# A nanobody interface with RodA

The target is the rod shape-determining protein RodA from Kingella kingae.

Target sequence: MNFEEMRLSTGLTIDAHNSQQIEISGKIYEFPVYLGDEVCPVAYQTEQEITLNDVQAAFEQGANVLLIGTGEKQRFVSPKLVAQAASLGVGLECMTTAAACRTYMLLRSEGRKVCAWLW

Starting nanobody, numbered sequentially along the chain: QVQLQESGGGLVQPGGSLTLSCAASGYLFDISLMGWFRQAPGKENEGVAAIGRSSGGTTYADSVKGRFTISRDNAKDTVYLRMNSLKPEDTAIYYCASAYGSVFSRGFMDYWGQGTQVTVSS

Structure prediction before any mutation:
């Protein structure tokens, strides 16, 4: 056991994923999911439905970086939403889901509080 | 304010069907999600199904996939849960819930209905 693995094991750990499913801390989930304090289902078809209320809820959990994994191709949310998140001190970042998974784990290994929506 | 009124519960035999309705009223402009939770005796409240109000994206608990269908009628501000192939373990109080955000979890719901009883027994 090393301290990096121990630190990751006290929170959500992304173990694997494919286009339909993601394994998090030993459990299999179907996209889309929200990664906050725990893994939650999301009833939106795409990231385009994310609202400021969603951003505020994640900010209240202590995250100042929010990742949006948009599936196999990168898509973008409205610039207005990004600006509104920034005014709260929150970085809202869109990328492919694969990139979001890698970025999530990197930020977690650095001790950062990060939340994510993944499609 | 948002008010949620469930209806359609009752007693049904195993293998039977019921459709629950949840009529929403009040200021609905920012409501993004509506869904159903249930609580069986001695068990924790669990999510059953949810639908996004804009695009109609849905999610279902594994235990009900293929048997339950959530749908909506935005003109009536009503969501429906069609429950087919009912089993005794589906016996519970079913609650309608709504939220301003995307996340279908008990702690993220902003409004709750009063519940409707579904009993599946012979």
């Amino acid at each position: 056991m090393n301290f990096e693995e121990m630190r990751l094991s006290t929170g959500l750990t992304i173990d694997a994923h494919n286009s339909q499913q993601i394994e998090i801390s030993g459990k299999i989930y179907e996209f889309p999911v929200y990664l906050g304090d725990e893994v939650c289902p999301v009833a939106y078809q795409t990231e385009q439905e994310i609202t400021l209320n969603d951003v505020q809820a994640a900010f209240e959990q202590g995250a100042n970086v929010l990742l949006i994994g948009t599936g196999e191709k990168q898509r973008f949310v409205s610039p207005k939403l990004v600006a509104q998140a920034a005014s709260l001190g929150v970085g809202l970042e869109c990328m492919t889901t694969a990139a979001a998974c890698r970025t999530y784990m990197l930020l977690r290994s650095e001790g950062r509080k990060v939340c994510a929506w993944l499609w | 304010q948002v008010q949620l009124q469930e209806s359609g519960g009752g007693l049904v035999q195993p293998g039977g069907s019921l459709t629950l309705s949840c009529a929403a009223s009040g200021y609905l402009f920012d409501i993004s999600l509506m869904g159903w939770f249930r609580q069986a005796p001695g068990k924790e409240n669990e999510g059953v199904a949810a639908i996004g109000r804009s695009s109609g994206g849905t999610t279902y608990a594994d235990s009900v996939k293929g048997r339950f269908t959530i749908s909506r009628d935005n003109a009536k501000d009503t969501v429906y849960l069609r429950m087919n192939s009912l089993k005794p373990e589906d016996t519970a109080i079913y609650y309608c819930a709504s939220a301003y955000g995307s996340v279908f979890s008990r702690g993220f719901m902003d409004y709750w209905g009063q519940g409707t009883q579904v009993t599946v027994s012979s």

Every structure and binding effect described here is computed, not measured.

## CDR2 beside target Ala43

The first variant changes binder glycine 52 to serine. Gly52 makes a backbone-to-backbone hydrogen bond with target Ala43. Predicted engagement with the target intensifies greatly, and this becomes the best design so far. Binder Ser52 and Ser54 both gain hydrogen bonds to target Glu49, while binder Leu33 and Ser102 lose contacts with Ala43. Hydroxyls are good donors to a carboxylate, which probably outweighs those losses.

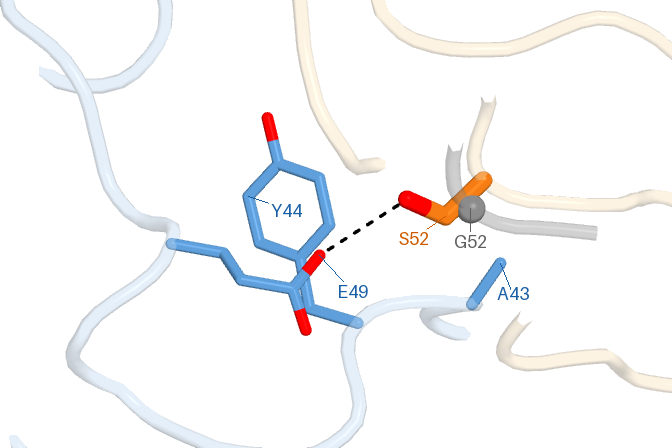
Glycine 52 to serine, with the old residue gray, the new one orange, and target Ala43, Tyr44 and Glu49 blue. Here and below, any dashes link polar atoms that lie close in one sampled model; the description keeps to bonds found in a majority of the models.

## CDR3 along target Pro41, Tyr44 and Asp54

With Ser52 in place, the next substitution is phenylalanine 104 to methionine. Phe104 rests against target Pro41, and their backbones share a hydrogen bond. The variant is predicted to underperform the best design so far. Met104 keeps both interactions and binder Thr59 gains contact with target Val42, so the contacts do not explain the decline. A flat ring may suit proline better than a flexible chain does.

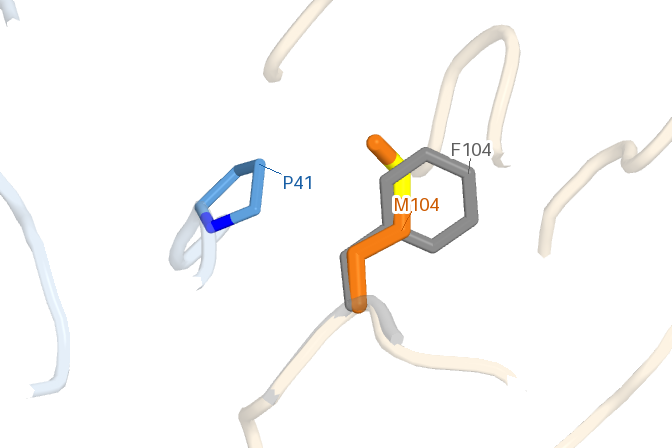
Phenylalanine 104 to methionine, beside target Pro41.

Now consider glycine 101 to lysine, where the glycine only grazes target Tyr44 and Asp54. Here the substitution sharply lowers predicted binding. No reliable bound arrangement emerges, so new contacts cannot be assigned. Lysine could in principle pair with aspartate, but its long side chain may not fit here.

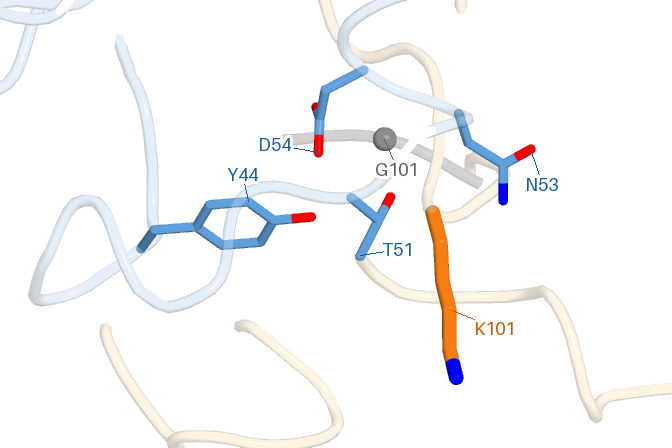
Glycine 101 to lysine, overlaid on the earlier pose near target Tyr44, Thr51, Asn53 and Asp54.

Another variant combines glycine 101 to lysine with valine 103 to leucine. Gly101 lies at the edge of target Tyr44 and Asp54, and Val103 sits against target Tyr34 and Cys40. The computed effect on binding is strongly unfavorable. Again the nanobody cannot be placed with confidence. Lysine alone causes a large decline, so we learn little about leucine.

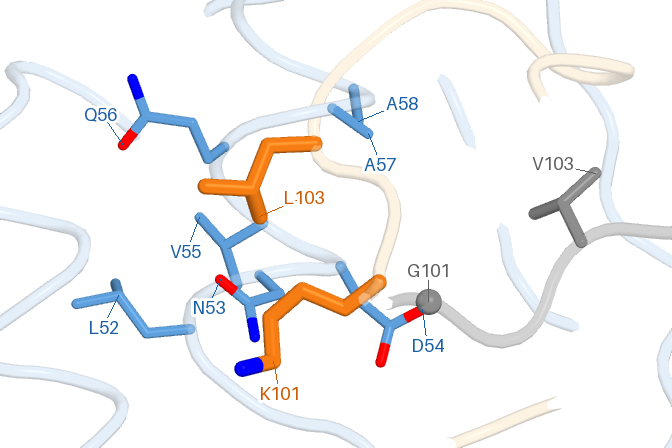
Glycine 101 to lysine and valine 103 to leucine, overlaid on the earlier pose beside target Leu52 through Ala58.

Next comes serine 102 to leucine. Ser102 lies against target Tyr44, hydrogen bonds to target Asp54 and Trp117, and also reaches Asp54 through its backbone. This variant is expected to bind far less avidly than the best design so far. Leu102 touches target Tyr44 and Glu49 and makes backbone bonds with Ala43 and Asp54, but the hydroxyl's bonds vanish. Binder Ser54 and Ser55 also lose contacts with target Glu49 and Gln45, respectively. A bulky hydrocarbon probably fits poorly in this polar spot.

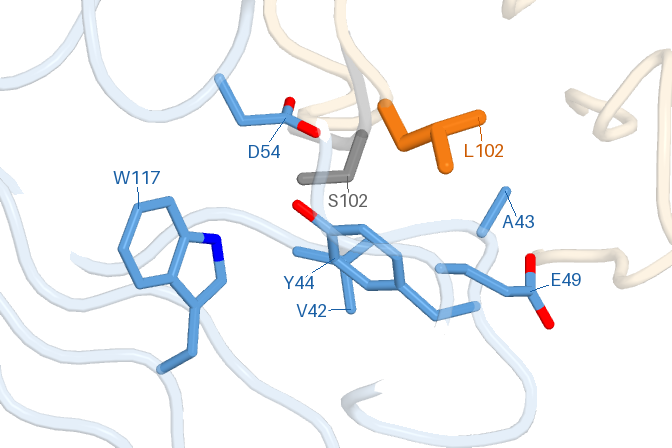
Serine 102 to leucine, among target Ala43, Tyr44, Glu49, Asp54 and Trp117.

## Contacts from the three CDR loops

In CDR1, aspartate 30 to leucine replaces a residue that only brushes target Asn53. The modelled interface weakens greatly. Leu30 finds no lasting partner on the target, and the contacts offer no explanation for so large an effect.

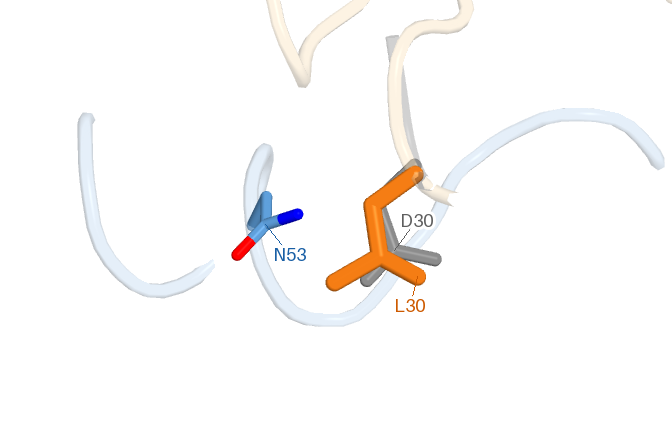
Aspartate 30 to leucine, near target Asn53.

Threonine 58 to isoleucine comes together with phenylalanine 104 to tyrosine. Thr58 scarcely meets target Ala43, whereas Phe104 holds target Pro41 through packing and a backbone bond. Predicted engagement fades markedly. The variant has no dependable pose, and we cannot tell whether the isoleucine, the tyrosine's added hydroxyl or both are responsible.

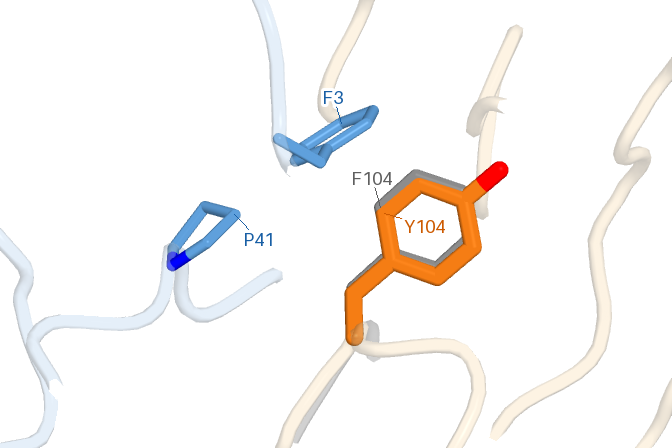
Phenylalanine 104 to tyrosine, with target Phe3 and Pro41.

The next variant changes glycine 101 to valine, at the position that skims target Tyr44 and Asp54. It is predicted to outperform the best design so far, and Val101 is carried forward with Ser52. The valine packs against target Asn53 and Asp54. Its short, branched side chain probably fills space beside this helix without needing the room that lysine would.

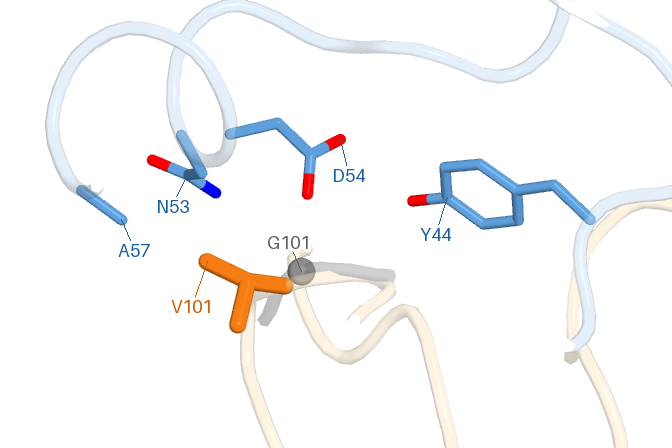
Glycine 101 to valine, beside target Tyr44, Asn53, Asp54 and Ala57.

In CDR2, serine 54 to glycine alters a residue that hydrogen bonds to target Glu49. Here predicted binding stays about steady, and Ser54 is retained. Gly54 makes no persistent contact, binder Thr59 leaves target Ala43, and binder Ser105 loses a hydrogen bond to target Glu38. The Ser54 bond may be dispensable because neighboring serines also engage Glu49.

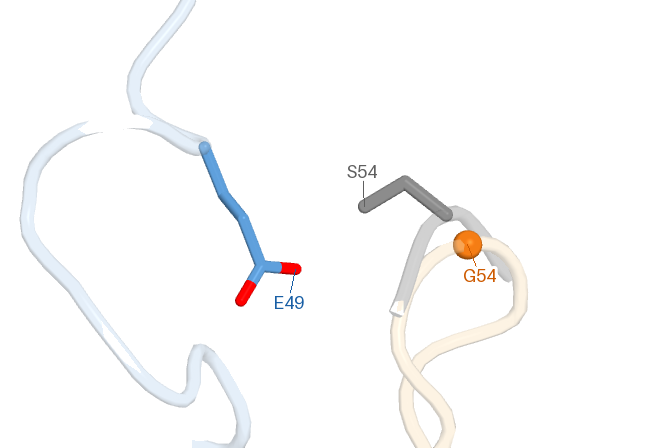
Serine 54 to glycine, near target Glu49.

Serine 102 to glutamine lengthens the side chain that touches target Tyr44 and bonds to Asp54 and Trp117. The computed effect on binding is highly unfavorable. Gln102 contacts target Val42, Ala43 and Tyr44 and keeps the backbone bond to Asp54, but loses the side-chain bonds. Since polar glutamine and nonpolar leucine both fare badly, size is a plausible common cause.

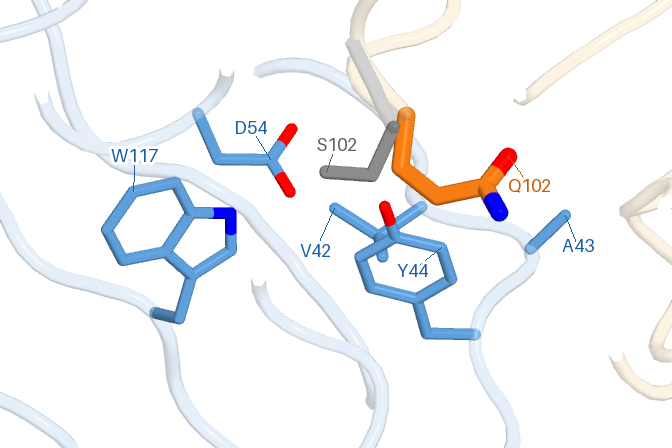
Serine 102 to glutamine, among target Val42, Ala43, Tyr44, Asp54 and Trp117.

Now serine 32 to leucine is paired with phenylalanine 108 to tyrosine. Ser32 touches and hydrogen bonds to target Tyr44, while Phe108 leans on target Ala57. The variant is expected to bind much less avidly than the best design so far. Leu32 contacts target Thr51 instead, and Tyr108 trades its packing for a hydrogen bond to target Gln61. The new contacts seem poor replacements, although neither substitution can be singled out.

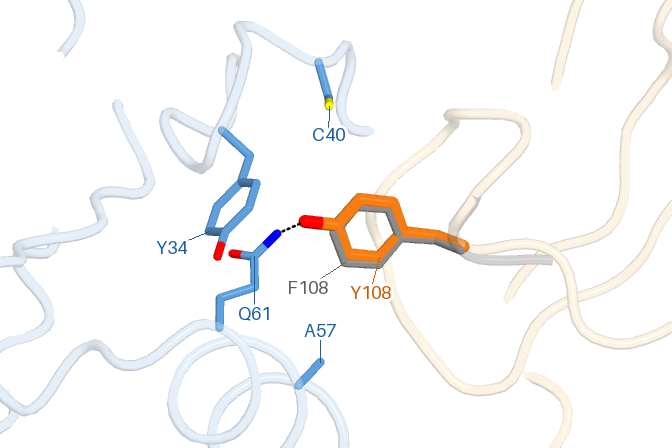
Phenylalanine 108 to tyrosine, with target Tyr34, Cys40, Ala57 and Gln61.

## CDR3 near target Trp117 and Asn53

Consider serine 102 to glycine together with valine 103 to isoleucine. Ser102 contacts target Tyr44, Asp54 and Trp117, and Val103 rests on target Tyr34 and Cys40. The modelled interface strengthens, and both substitutions join Ser52 and Val101 in the best design so far. Gly102 bonds through its backbone to target Ala43, Tyr44 and Asp54, and Ile103 adds Trp117 to its packing partners. Binder Leu33 replaces Thr59 against target Ala43. Glycine may let the backbone settle closer, or isoleucine may fill the hydrophobic patch better, but this variant cannot separate the two.

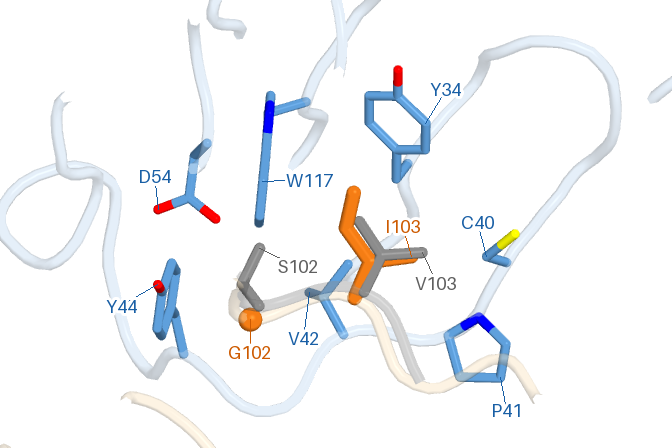
Serine 102 to glycine and valine 103 to isoleucine, with target Tyr34, Cys40, Tyr44, Asp54 and Trp117.

Valine 101 to threonine introduces a hydroxyl where the valine meets target Asn53 and Asp54. Predicted engagement remains roughly steady, and Val101 stays. Thr101 packs against Asp54 alone, and binder Leu33 loses contact with target Ala43. Valine and threonine have similar shapes, which suggests that compactness matters more here than polarity.

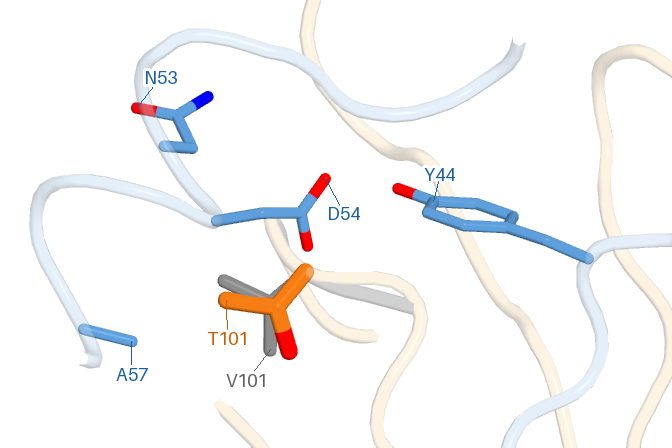
Valine 101 to threonine, beside target Tyr44, Asn53, Asp54 and Ala57.

Tyrosine 100 to tryptophan enlarges an aromatic side chain that lies against target Asn53. The variant is predicted to roughly match the best design so far, which keeps Tyr100. Trp100 touches the same asparagine, so the larger ring system apparently finds nothing more to hold.

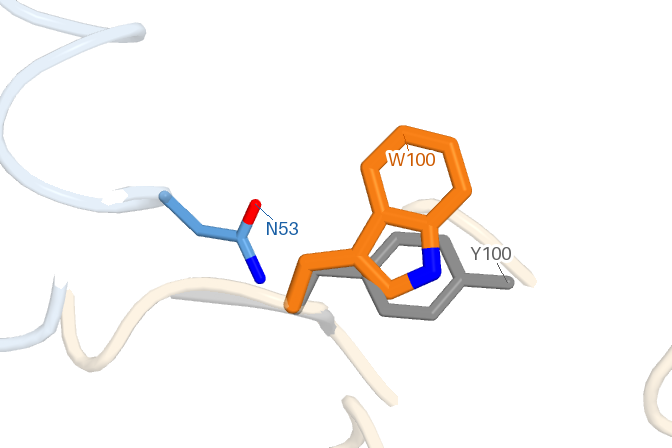
Tyrosine 100 to tryptophan, beside target Asn53.

## The target segment from Cys40 to Gln45

The next variant combines serine 52 to glycine with glycine 102 to arginine. Ser52 touches target Ala43 and bonds to Glu49, while the Gly102 backbone bonds to target Ala43, Tyr44 and Asp54. Here the pair greatly lowers predicted binding. The nanobody shifts, neither new residue keeps a stable contact, and binder Ser32 and Leu33 release target Tyr44 and Ala43. Crowding by arginine would fit the other results at position 102, but the variant also undoes the helpful Ser52 substitution, so both may contribute.

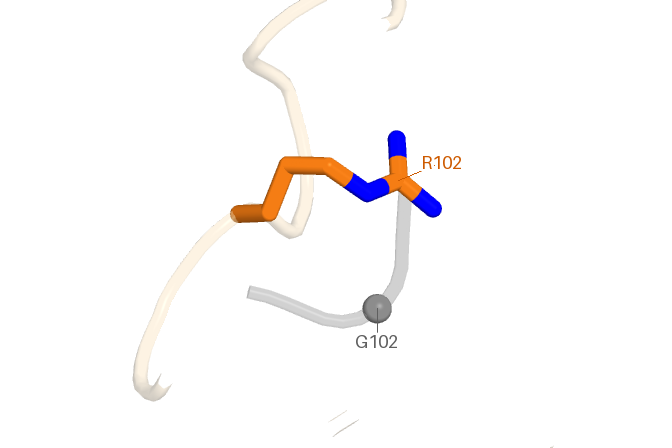
Glycine 102 to arginine, with the earlier binder overlaid on the new pose and no target residue near enough to draw.

Serine 105 to glycine removes a small side chain at a position resting on target Cys40. The computed effect on binding is strongly unfavorable. No trustworthy pose is found, so the cause is uncertain. Lost packing or a more flexible CDR3 could each play a part.

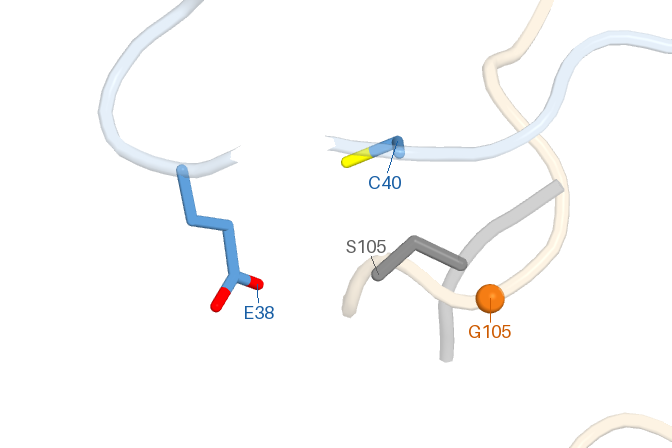
Serine 105 to glycine, overlaid on the earlier pose near target Glu38 and Cys40.

Leucine 33 to tyrosine changes a CDR1 residue that sits against target Ala43. This variant is expected to bind less avidly than the best design so far. Tyr33 still touches Ala43, but its neighbors rearrange. Binder Thr58 and Thr59 gain hydrogen bonds to target Gln45 and Val42, and binder Phe104 reaches Val42. Meanwhile binder Ser52, Ser55 and Thr59 lose their packing against target Ala43, Gln45 and Val42, respectively. The larger ring may disturb how CDR2 sits.

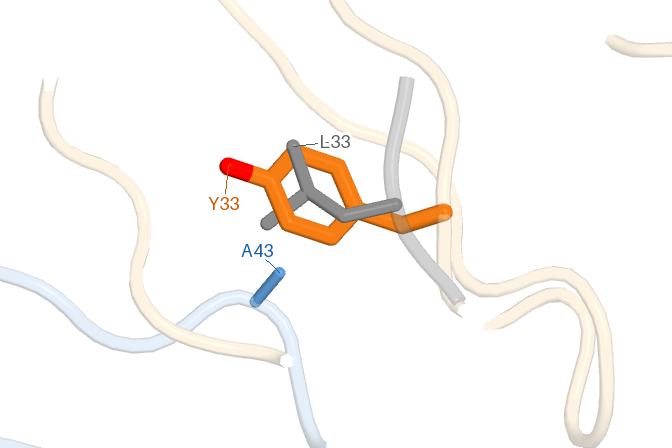
Leucine 33 to tyrosine, beside target Ala43.

Isoleucine 103 to valine shortens the side chain touching target Tyr34, Cys40 and Trp117. The modelled interface stays about as strong, and Ile103 is retained. Val103 reaches the same partners, while binder Thr59 replaces Leu33 against target Ala43. Because valine does about as well with Gly102 present, the earlier gain from the paired substitutions probably comes mainly from the glycine.

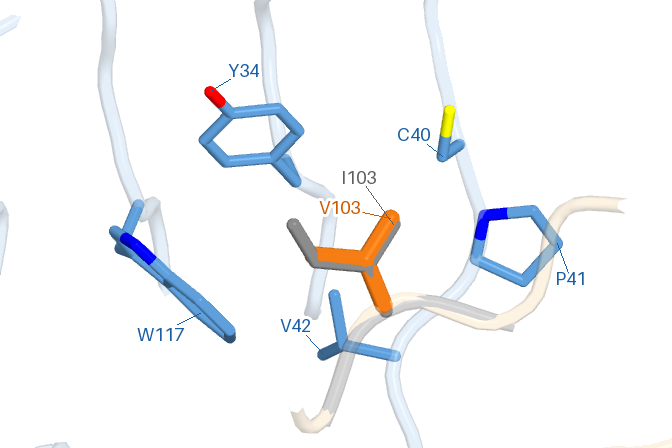
Isoleucine 103 to valine, among target Tyr34, Cys40, Pro41, Val42 and Trp117.

## The whole interface

The best design overall carries glycine 52 to serine, glycine 101 to valine, serine 102 to glycine and valine 103 to isoleucine. It is predicted to bind far better than the starting nanobody, and its interface is modelled with confidence.

Final sequence: QVQLQESGGGLVQPGGSLTLSCAASGYLFDISLMGWFRQAPGKENEGVAAISRSSGGTTYADSVKGRFTISRDNAKDTVYLRMNSLKPEDTAIYYCASAYVGIFSRGFMDYWGQGTQVTVSS

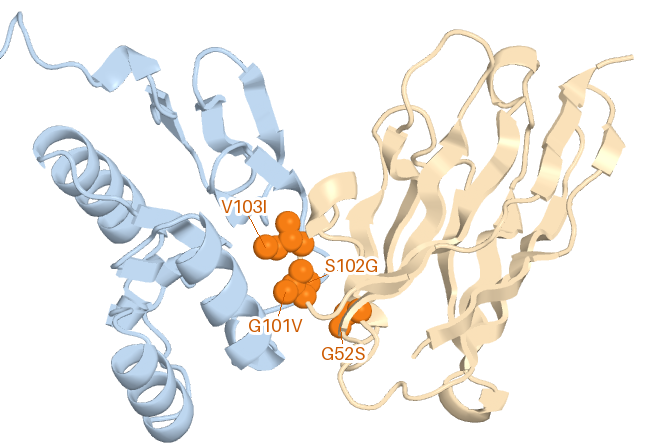
The final complex, with the target pale blue, the binder pale orange and side chains that differ from the start as orange spheres.

The predictions favor a closely fitted CDR3. Binder position 101 suits a short, branched side chain, valine or threonine, against the target helix at Asp54. Position 102 does best as glycine, with its backbone bonded to target Ala43, Tyr44 and Asp54. Isoleucine or valine at 103 covers target Tyr34, Cys40 and Trp117. Binder Phe104 on target Pro41 and binder Ser105 on target Cys40 are worth keeping, while position 100 accepts tyrosine or tryptophan.

Outside CDR3, the predictions favor a small hydroxyl side chain at binder position 52 to meet target Glu49, with Ser54 more dispensable, and they favor keeping binder Asp30 and Leu33. They disfavor lysine at 101, larger side chains at 102, methionine at 104, glycine at 105, leucine at 30 and tyrosine at 33. Against this surface, close fit appears to matter more than added bulk.